# An antibody Fv on the helical face of a DUF2007 protein

The surface this antibody covers is mostly helical: a ridge of lysine, glutamate and hydrophobic side chains, flanked by a neighbouring helix and an acidic chain end. It belongs to a DUF2007 domain-containing protein from Rhodospirillales. All structures here are models, and every verdict on binding is a prediction drawn from them, not a measurement.

Target sequence: MKELLRSNDVILINWLQVLLKNDGIDTVVFDEYTSVMEGSLGAIQRHIMVSSNQYLNAWKLIKEAGKADQLD

Starting Fv: VH: DVQLVESGGGLVQPGGSRKLSCAASGFKFKKSEMHWVRQAPEMGLEWVAYISSSGSEKYYGDTVKGRFTISRDNPKNTLFLQMTSLRSEDTAMYYCARTPILPADSGGAMDYWGQGTSVTVSS VL: NIMLTQSPSSLAVSAGERVTMSCKSTQSLLLSFNGKSDLAWYQQKPGQSPKLLIYWASTRASGVPDRFTGSGSGTDFTLTINSVQPEDLAVYYCHQYYSYWTFGGGTKLEIK

The predicted pose of the binder on its target:
Amino acid sequence: MKELLRSNDVILINWLQVLLKNDGIDTVVFDEYTSVMEGSLGAIQRHIMVSSNQYLNAWKLIKEAGKADQLD
Amino acid sequence: DVQLVESGGGLVQPGGSRKLSCAASGFKFKKSEMHWVRQAPEMGLEWVAYISSSGSEKYYGDTVKGRFTISRDNPKNTLFLQMTSLRSEDTAMYYCARTPILPADSGGAMDYWGQGTSVTVSS
Amino acid sequence: NIMLTQSPSSLAVSAGERVTMSCKSTQSLLLSFNGKSDLAWYQQKPGQSPKLLIYWASTRASGVPDRFTGSGSGTDFTLTINSVQPEDLAVYYCHQYYSYWTFGGGTKLEIK
Repeated sequence: MKELLRSNDVILINWLQVLLKNDGIDTVVFDEYTSVMEGSLGAIQRHIMVSSNQYLNAWKLIKEAGKADQLD
Repeated sequence: DVQLVESGGGLVQPGGSRKLSCAASGFKFKKSEMHWVRQAPEMGLEWVAYISSSGSEKYYGDTVKGRFTISRDNPKNTLFLQMTSLRSEDTAMYYCARTPILPADSGGAMDYWGQGTSVTVSS
Repeated sequence: NIMLTQSPSSLAVSAGERVTMSCKSTQSLLLSFNGKSDLAWYQQKPGQSPKLLIYWASTRASGVPDRFTGSGSGTDFTLTINSVQPEDLAVYYCHQYYSYWTFGGGTKLEIK
């Protein structure tokens, strides 16, 4: 599995999963918690993971959907 | 005005190495994906390599994988192709081409091509 | 690997005639989310680098004359030149950017 992108925007993450799935690309999302002991409200970074053999196709699909700014 | 100018071609012996450059101007180079595409004499187009706008992702055609390396220097608006272990079948005109990041501009197609630089691999 | 087969390999027509050429893909190039196909057409005039004509199978690139029309979806694509001009002497390539990047073998257009 290779990380496609990370975001704290739940709506974007869910939308991207649906978009990728509709074109046959399976993804897994996992949460990364920032420590709350530092007084932050806990930025939850969500990581979209995709298999390495689908990574380029997922990348290109996100770009064609107008979301290239979420990559890199 | 968009410009892509390739350089660094020439005559090279089999097994040799050569580094091609592509100088870009007239657009936001760091916001573009870049390709190398080659064309052997009197032959069709063959995709050679791709690099993402940041340089983080690189992909190669099967015929050059392991021998060629694409790279970019975004501050200097320059794309490179390092070629090694050159063979006679690598003899071609080498073009650099861009894909704009905005899909409405060209969908993902290569909307601007340089004039090419010629590489000849010969004894 | 997606292969593109172009036909015919060459043809010759008189100026003003209608020309049709084909590009077939071994796999569908159709994107589900927008209904577009990731296929482009390029024109390469003698001694020149390729120039983008059509992307998304049927969208003309900026500055491309109306006589150039792309059609088709999925696996079967057509480039049509409705009234061929002398300056249309070129090789025409199809190109897929759905999965990696692949070019067709080209169709050479000559003007009698």

Numbering runs sequentially along each chain, without an antibody scheme. Binder residues are marked HC (heavy chain) or LC (light chain), and unmarked residues are the target's. At the start, CDR-H1 and CDR-H3 meet Lys63, CDR-H2 reaches Trp59 and Asp72, CDR-L1 spans Asn22 to Glu64, and CDR-L3 lies along Leu56 and Lys60.

## Around Glu64 and the neighbouring helix

Trial 1 changes HC proline 103 to valine and LC tryptophan 56 to histidine. The proline rests against Glu64 and Gly66, and the tryptophan hydrogen-bonds to Glu64. Predicted binding is essentially unchanged, and the starting design stays. HC Val103 lies against Lys63 and Glu64, while LC His56 keeps the hydrogen bond, so each replacement seems to do much the same job.

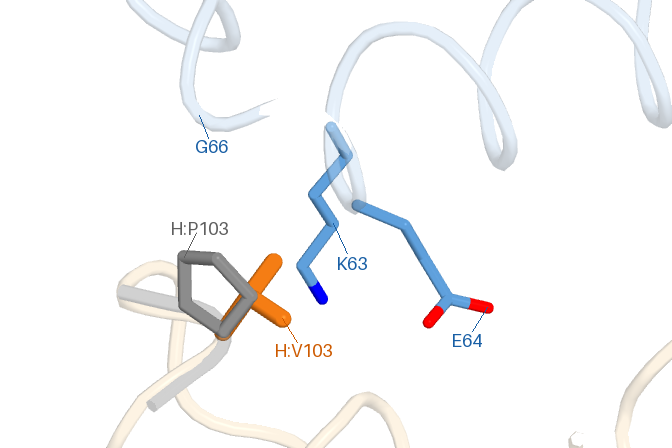
HC proline 103 to valine, with the old side chain gray, the new one orange, and the target's Lys63, Glu64 and Gly66 blue. In every panel, a dashed line is a polar contact in that particular model; the description keeps to bonds found in a majority of the models.

Trial 2 makes three edits: HC tyrosine 50 to arginine, LC leucine 31 to proline and LC tryptophan 101 to phenylalanine. The tyrosine grazes Trp59, the leucine leans on Glu64, and the tryptophan covers Leu56 and Lys60. The variant ranks far worse. Its placement on the target is too uncertain for contacts to be read. A new charge, a constrained backbone or a smaller ring could each be responsible.

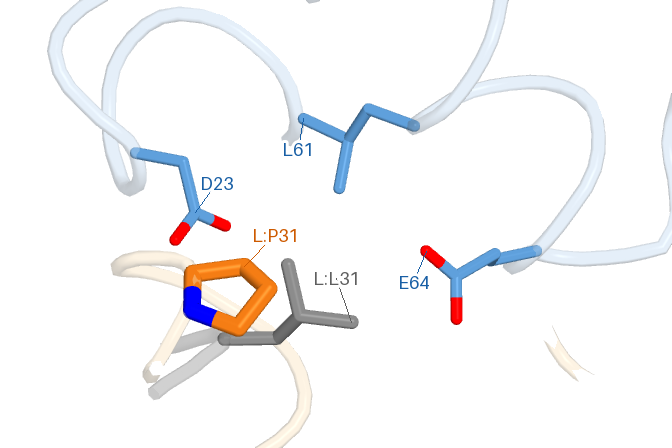
LC leucine 31 to proline near Asp23, Leu61 and Glu64, with the variant laid onto the earlier pose.

Trial 3 changes LC serine 32 to asparagine. The serine hydrogen-bonds to the backbone of Asn22 and, through both side chain and backbone, to Asp23. The edit is predicted to be helpful, giving a new best design so far. LC Asn32 gives up the side-chain bond to Asp23 but keeps the others and settles against both residues. That broader fit probably outweighs the lost bond.

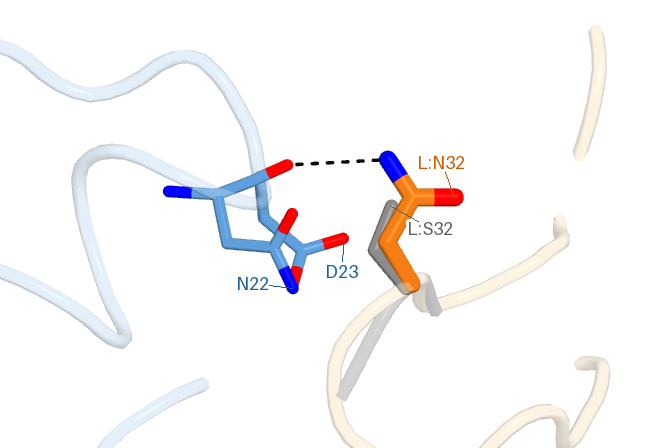
LC serine 32 to asparagine beside Asn22 and Asp23.

## Along the lysines of the main helix

Trial 4 changes LC tyrosine 98 to serine, at a position only loosely in touch with Asn57 and Lys60. It ranks worse and is dropped. The serine is just as peripheral, so contacts do not explain the loss. The ring may support the binder's own loops.

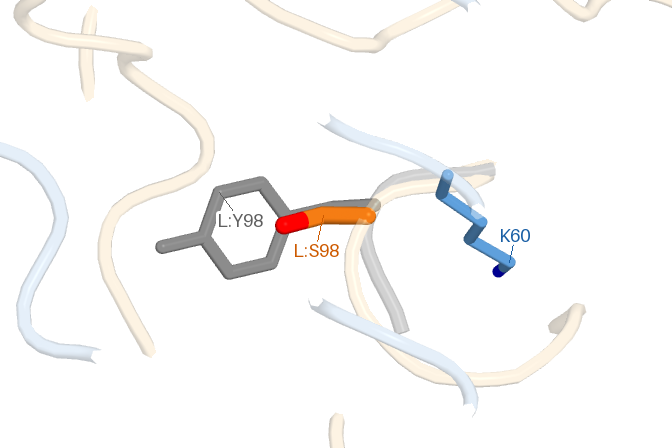
LC tyrosine 98 to serine near Lys60.

Trial 5 changes HC threonine 99 to glutamate and LC leucine 31 to lysine. The threonine just brushes Lys63, and the leucine now sits against Leu61. Predicted binding is improved, and both edits are carried forward. HC Glu99 forms a salt bridge with Lys63, and LC Lys31 forms one with Glu64, although hydrogen bonds from HC Glu57 to Tyr55 and from LC Trp56 to Glu64 disappear. Matching the helix's adjacent, opposite charges is the likely benefit, but neither edit can be credited alone.

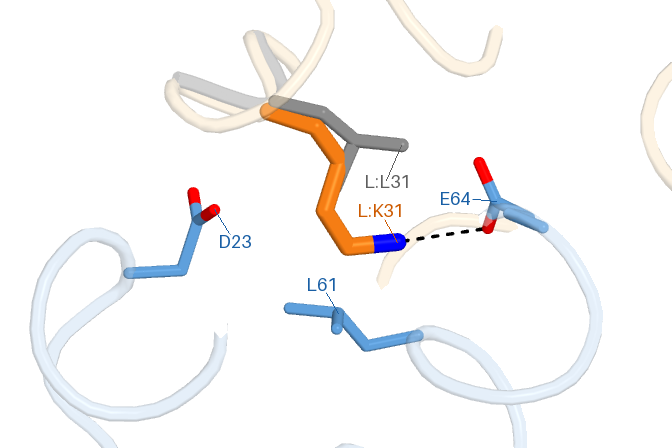
LC leucine 31 to lysine among Asp23, Leu61 and Glu64.

In trial 6 the edit is HC proline 100 to serine, where the proline's backbone accepts a hydrogen bond from Lys63. The change is predicted to be harmful. HC Ser100 makes no lasting contact, and nearby HC Ile101 and HC Pro103 lose their hold on Ala68 and Glu64. Serine has the same backbone carbonyl, which suggests that proline's ring matters by shaping the loop.

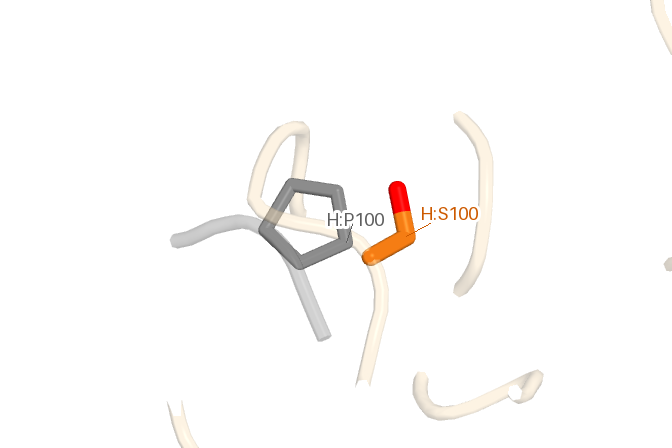
HC proline 100 to serine, with no target residue close enough to draw.

Trial 7 combines HC isoleucine 101 to leucine, HC glycine 108 to leucine and LC tyrosine 97 to valine. The isoleucine touches Ala68, the glycine has no stable partner, and the tyrosine's backbone hydrogen-bonds to Lys60. The variant ranks better and becomes the best design so far. HC Leu101 and LC Val97 preserve the old contacts, while HC Leu108 lies across Lys60, Lys63 and Glu64. HC Ser53 gains a hydrogen bond to Asp72, and LC Trp56 regains its bond to Glu64. The carbon stems of charged residues offer a surface that leucine can cover, a plausible source of the gain, though the edits are not separated.

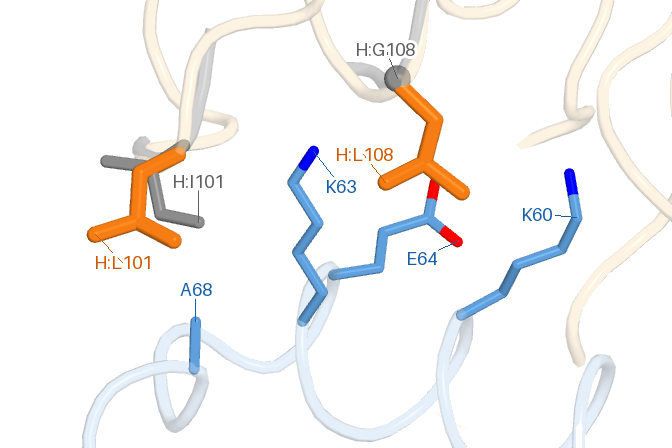
HC isoleucine 101 to leucine and HC glycine 108 to leucine, with Lys60, Lys63, Glu64 and Ala68.

## The outer edges, from Asp72 to Asp23

Trial 8 changes HC serine 52 to histidine and LC tyrosine 98 to isoleucine. The serine touches Trp59 and hydrogen-bonds to Asp72, while the tyrosine skims Asn57 and Lys60. Predicted binding is reduced. HC His52 still meets Trp59 but loses the bond to Asp72, as does HC Ser53, and HC Glu33 loses its bond to Trp59. Histidine may crowd this polar cluster. However, LC Ile98 remains peripheral, and removing that tyrosine is already unfavourable in trial 4.

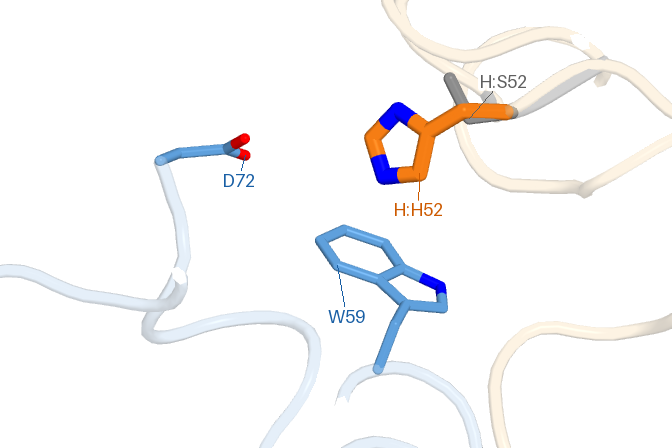
HC serine 52 to histidine beside Trp59 and Asp72.

Trial 9 changes LC asparagine 32 to histidine. The asparagine lies against Asn22, bonds to its backbone, and uses its own backbone to bond to Asp23. The edit is predicted to be harmless but brings no gain, so asparagine stays. LC His32 keeps the backbone bond and rests on Asp23 instead of Asn22. Close contact with either residue may serve about equally well.

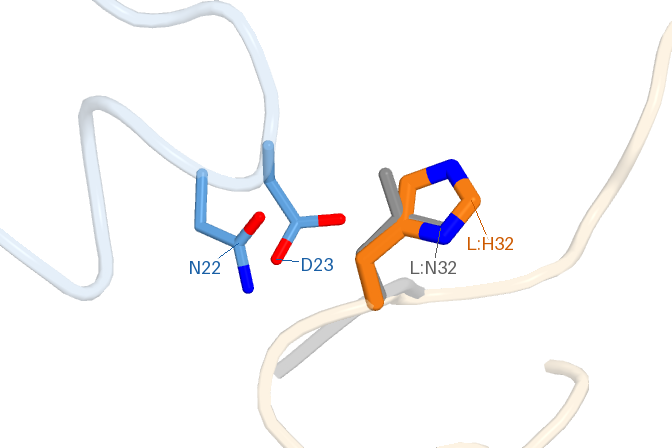
LC asparagine 32 to histidine next to Asn22 and Asp23.

Trial 10 pairs HC proline 100 to phenylalanine with LC leucine 30 to glutamine. The proline supplies its backbone bond to Lys63, and the leucine is at the fringe of Asp23. This pair ranks far worse. LC Gln30 stays marginal, HC Phe100 finds no stable partner, and HC Leu101 leaves Ala68. The resemblance to trial 6 points to a disturbed CDR-H3, though the glutamine may contribute.

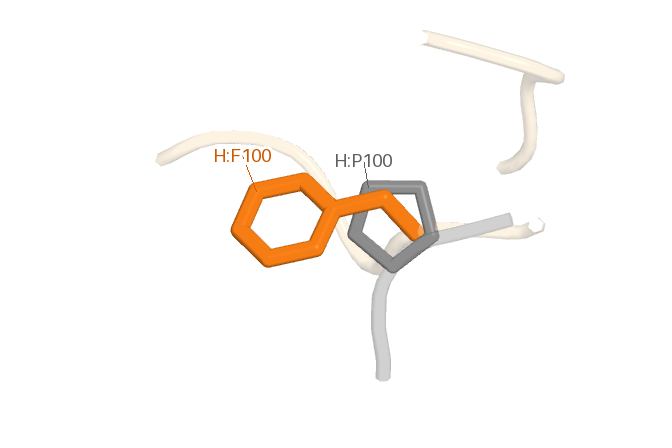
HC proline 100 to phenylalanine, with no target residue within drawing range.

Trial 11 changes HC serine 53 to lysine and HC tyrosine 59 to proline. The serine holds Asp72 through side chain and backbone, and the tyrosine rests on Leu56. Together the edits are predicted to be harmful. HC Lys53 keeps the backbone bond, but its side chain bonds to the backbone of Ala68 and forms no salt bridge with Asp72. HC Pro59 still touches Leu56. Losing the short hydroxyl or the broad ring could account for the result.

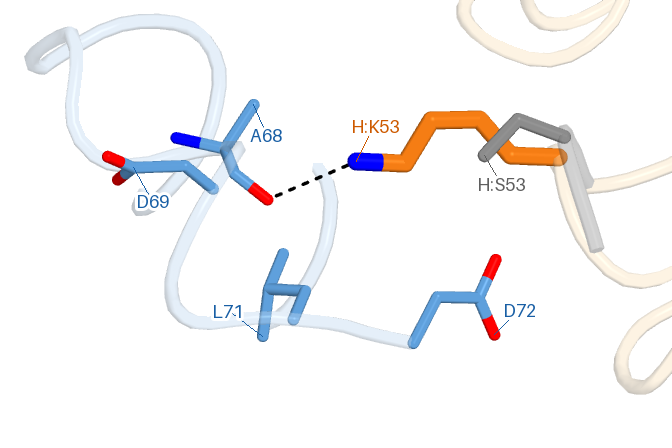
HC serine 53 to lysine near Ala68, Asp69, Leu71 and Asp72.

## The loops on either side of the helix

Trial 12 changes LC lysine 31 to leucine, LC asparagine 32 to serine and LC valine 97 to glycine. These residues provide, respectively, the Glu64 salt bridge, contacts with Asn22 and Asp23, and a backbone bond to Lys60. Predicted binding is greatly reduced. LC Leu31 only grazes the target, LC Ser32 recovers its side-chain bond to Asp23, and LC Gly97 keeps the backbone bond. The missing salt bridge is a likely cost, perhaps compounded by undoing trial 3 and by glycine's flexibility.

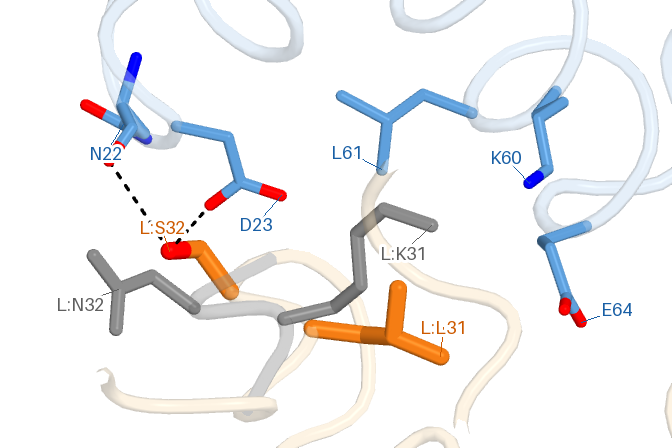
LC lysine 31 to leucine and LC asparagine 32 to serine, with Asn22, Asp23, Lys60, Leu61 and Glu64.

Trial 13 brings together HC proline 100 to aspartate, HC leucine 108 to aspartate and LC asparagine 32 to serine. The proline bonds to Lys63, the leucine covers Lys60, Lys63 and Glu64, and the asparagine meets Asn22 and Asp23. The variant ranks far worse. HC Asp100 loses the Lys63 bond, and LC Ser32 bonds as in trial 12. HC Asp108 gains a salt bridge with Lys67 but puts negative charge beside Glu64. The new bridge apparently cannot offset repulsion, lost hydrophobic cover and the missing proline.

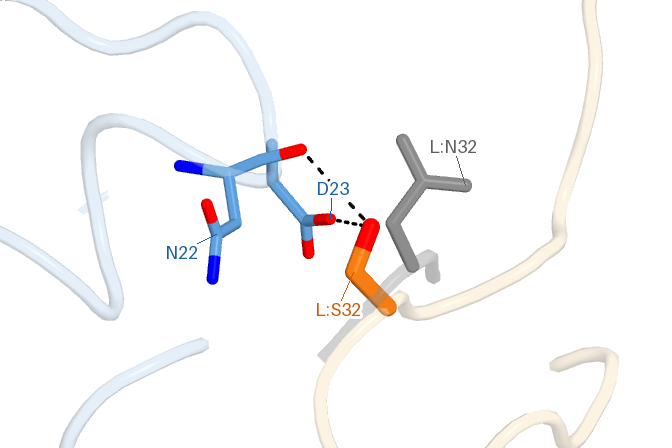
LC asparagine 32 to serine beside Asn22 and Asp23.

Trial 14 changes HC serine 53 to threonine and HC tyrosine 59 to isoleucine, whose original side chains meet Asp72 and Leu56. Predicted binding is reduced. HC Ile59 keeps the Leu56 contact, but HC Thr53 hardly reaches Asp72, and HC Ser54 also loses a bond to it. Threonine's extra methyl may disturb the turn. As in trial 11, both positions change together, so the tyrosine's share is unknown.

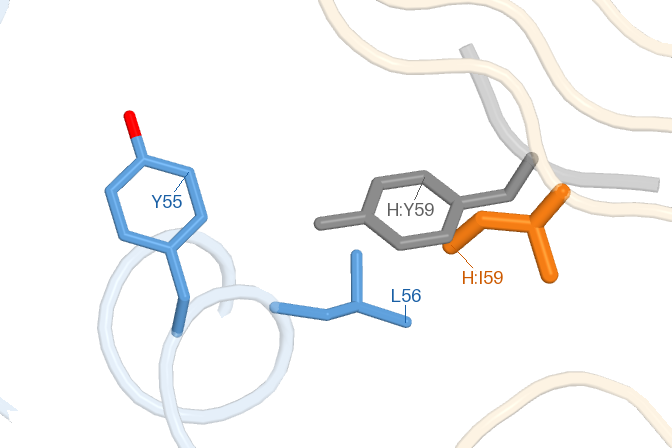
HC tyrosine 59 to isoleucine near Tyr55 and Leu56.

Trial 15 changes HC glutamate 99 to aspartate, LC asparagine 34 to tyrosine and LC tyrosine 100 to tryptophan. The glutamate lies along Lys63 in a salt bridge, the asparagine brushes Glu64, and the tyrosine touches Leu56 and bonds to Lys60 through its backbone. The set is predicted to be very harmful. HC Asp99 keeps the bridge but not the close packing, and LC Trp100 preserves the old contacts. LC Tyr34 covers Leu19, Leu61, Glu64 and Ala65, the patch used by LC Phe33, which gains contacts with Trp15 and Asn22. Meanwhile CDR-H2 loses contacts with Trp59 and Asp72, suggesting that added bulk shifts the fit.

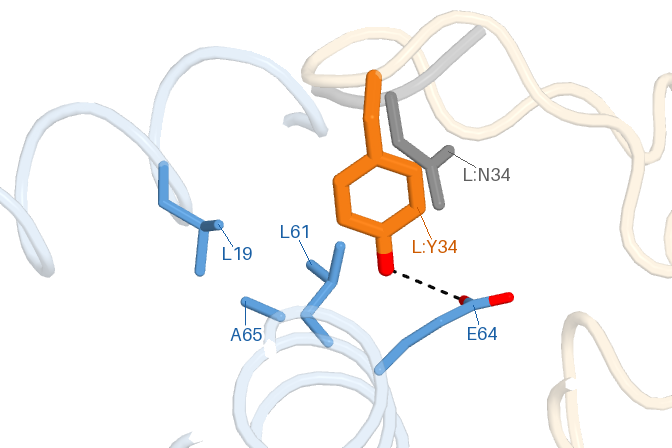
LC asparagine 34 to tyrosine against Leu19, Leu61, Glu64 and Ala65.

Trial 16 changes HC leucine 101 to tryptophan and LC asparagine 34 to arginine. The leucine rests on Ala68, and the asparagine is just within reach of Glu64. The variant ranks far worse. LC Arg34 makes a salt bridge with Glu64, but HC Trp101 leaves Ala68 and only skims Lys67. Hydrogen bonds to Trp59 and Asp72 also vanish. Either large side chain could be unseating the heavy chain.

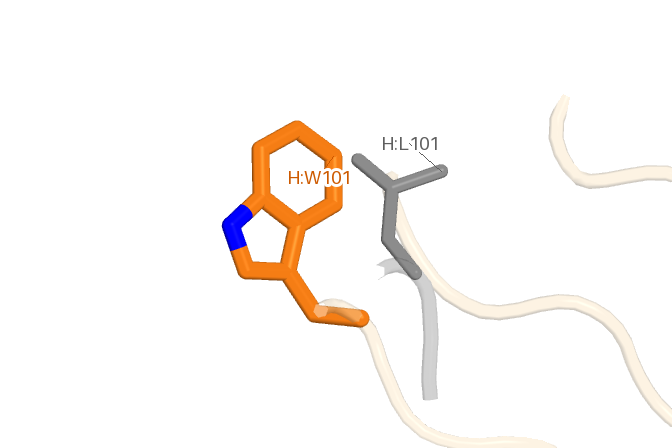
HC leucine 101 to tryptophan, with the old binder laid onto the new pose and no target residue near enough to draw.

## The whole interface

The best design overall comes from trial 7. It carries HC Glu99, HC Leu101, HC Leu108, LC Lys31, LC Asn32 and LC Val97, ranks far better than the start, and has a confidently predicted interface.

Final Fv: VH: DVQLVESGGGLVQPGGSRKLSCAASGFKFKKSEMHWVRQAPEMGLEWVAYISSSGSEKYYGDTVKGRFTISRDNPKNTLFLQMTSLRSEDTAMYYCAREPLLPADSGLAMDYWGQGTSVTVSS VL: NIMLTQSPSSLAVSAGERVTMSCKSTQSLLKNFNGKSDLAWYQQKPGQSPKLLIYWASTRASGVPDRFTGSGSGTDFTLTINSVQPEDLAVYYCHQVYSYWTFGGGTKLEIK

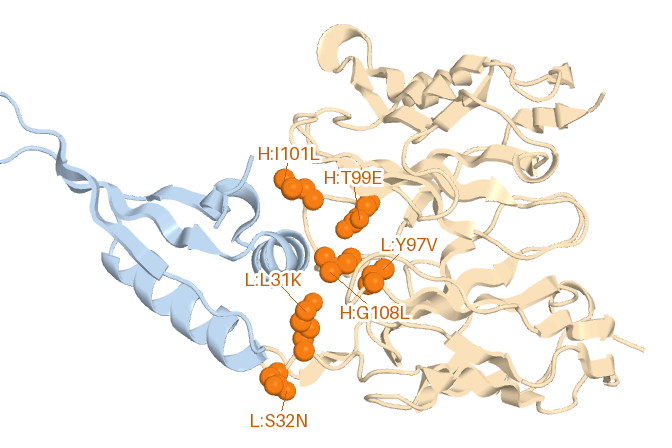
The final complex, with the target pale blue, the binder pale orange and the changed side chains as orange spheres.

The predictions favour complementary charges at the centre: HC Glu33 and HC Glu99 for Lys63, and LC Lys31 for Glu64. Around them, they favour moderate aliphatic side chains, with HC Leu108 across the charged residues and HC Leu101 on Ala68, and a proline at HC 100 that probably shapes the loop. LC Phe33 covers the Leu19 and Leu61 patch, while LC Tyr100 and LC Trp101 cover Leu56. At the edges, the models prefer small serines at HC 52 and 53 for Asp72, and asparagine or histidine at LC 32. They also favour keeping LC Tyr98 despite its slight contact.

The changes to avoid, mostly judged in combination, are replacing HC Pro100, placing an acid at HC 108, enlarging the CDR-H2 serines, and adding bulk at LC 34 or HC 101. On this target, a new contact appears to help only when the rest of the interface stays seated.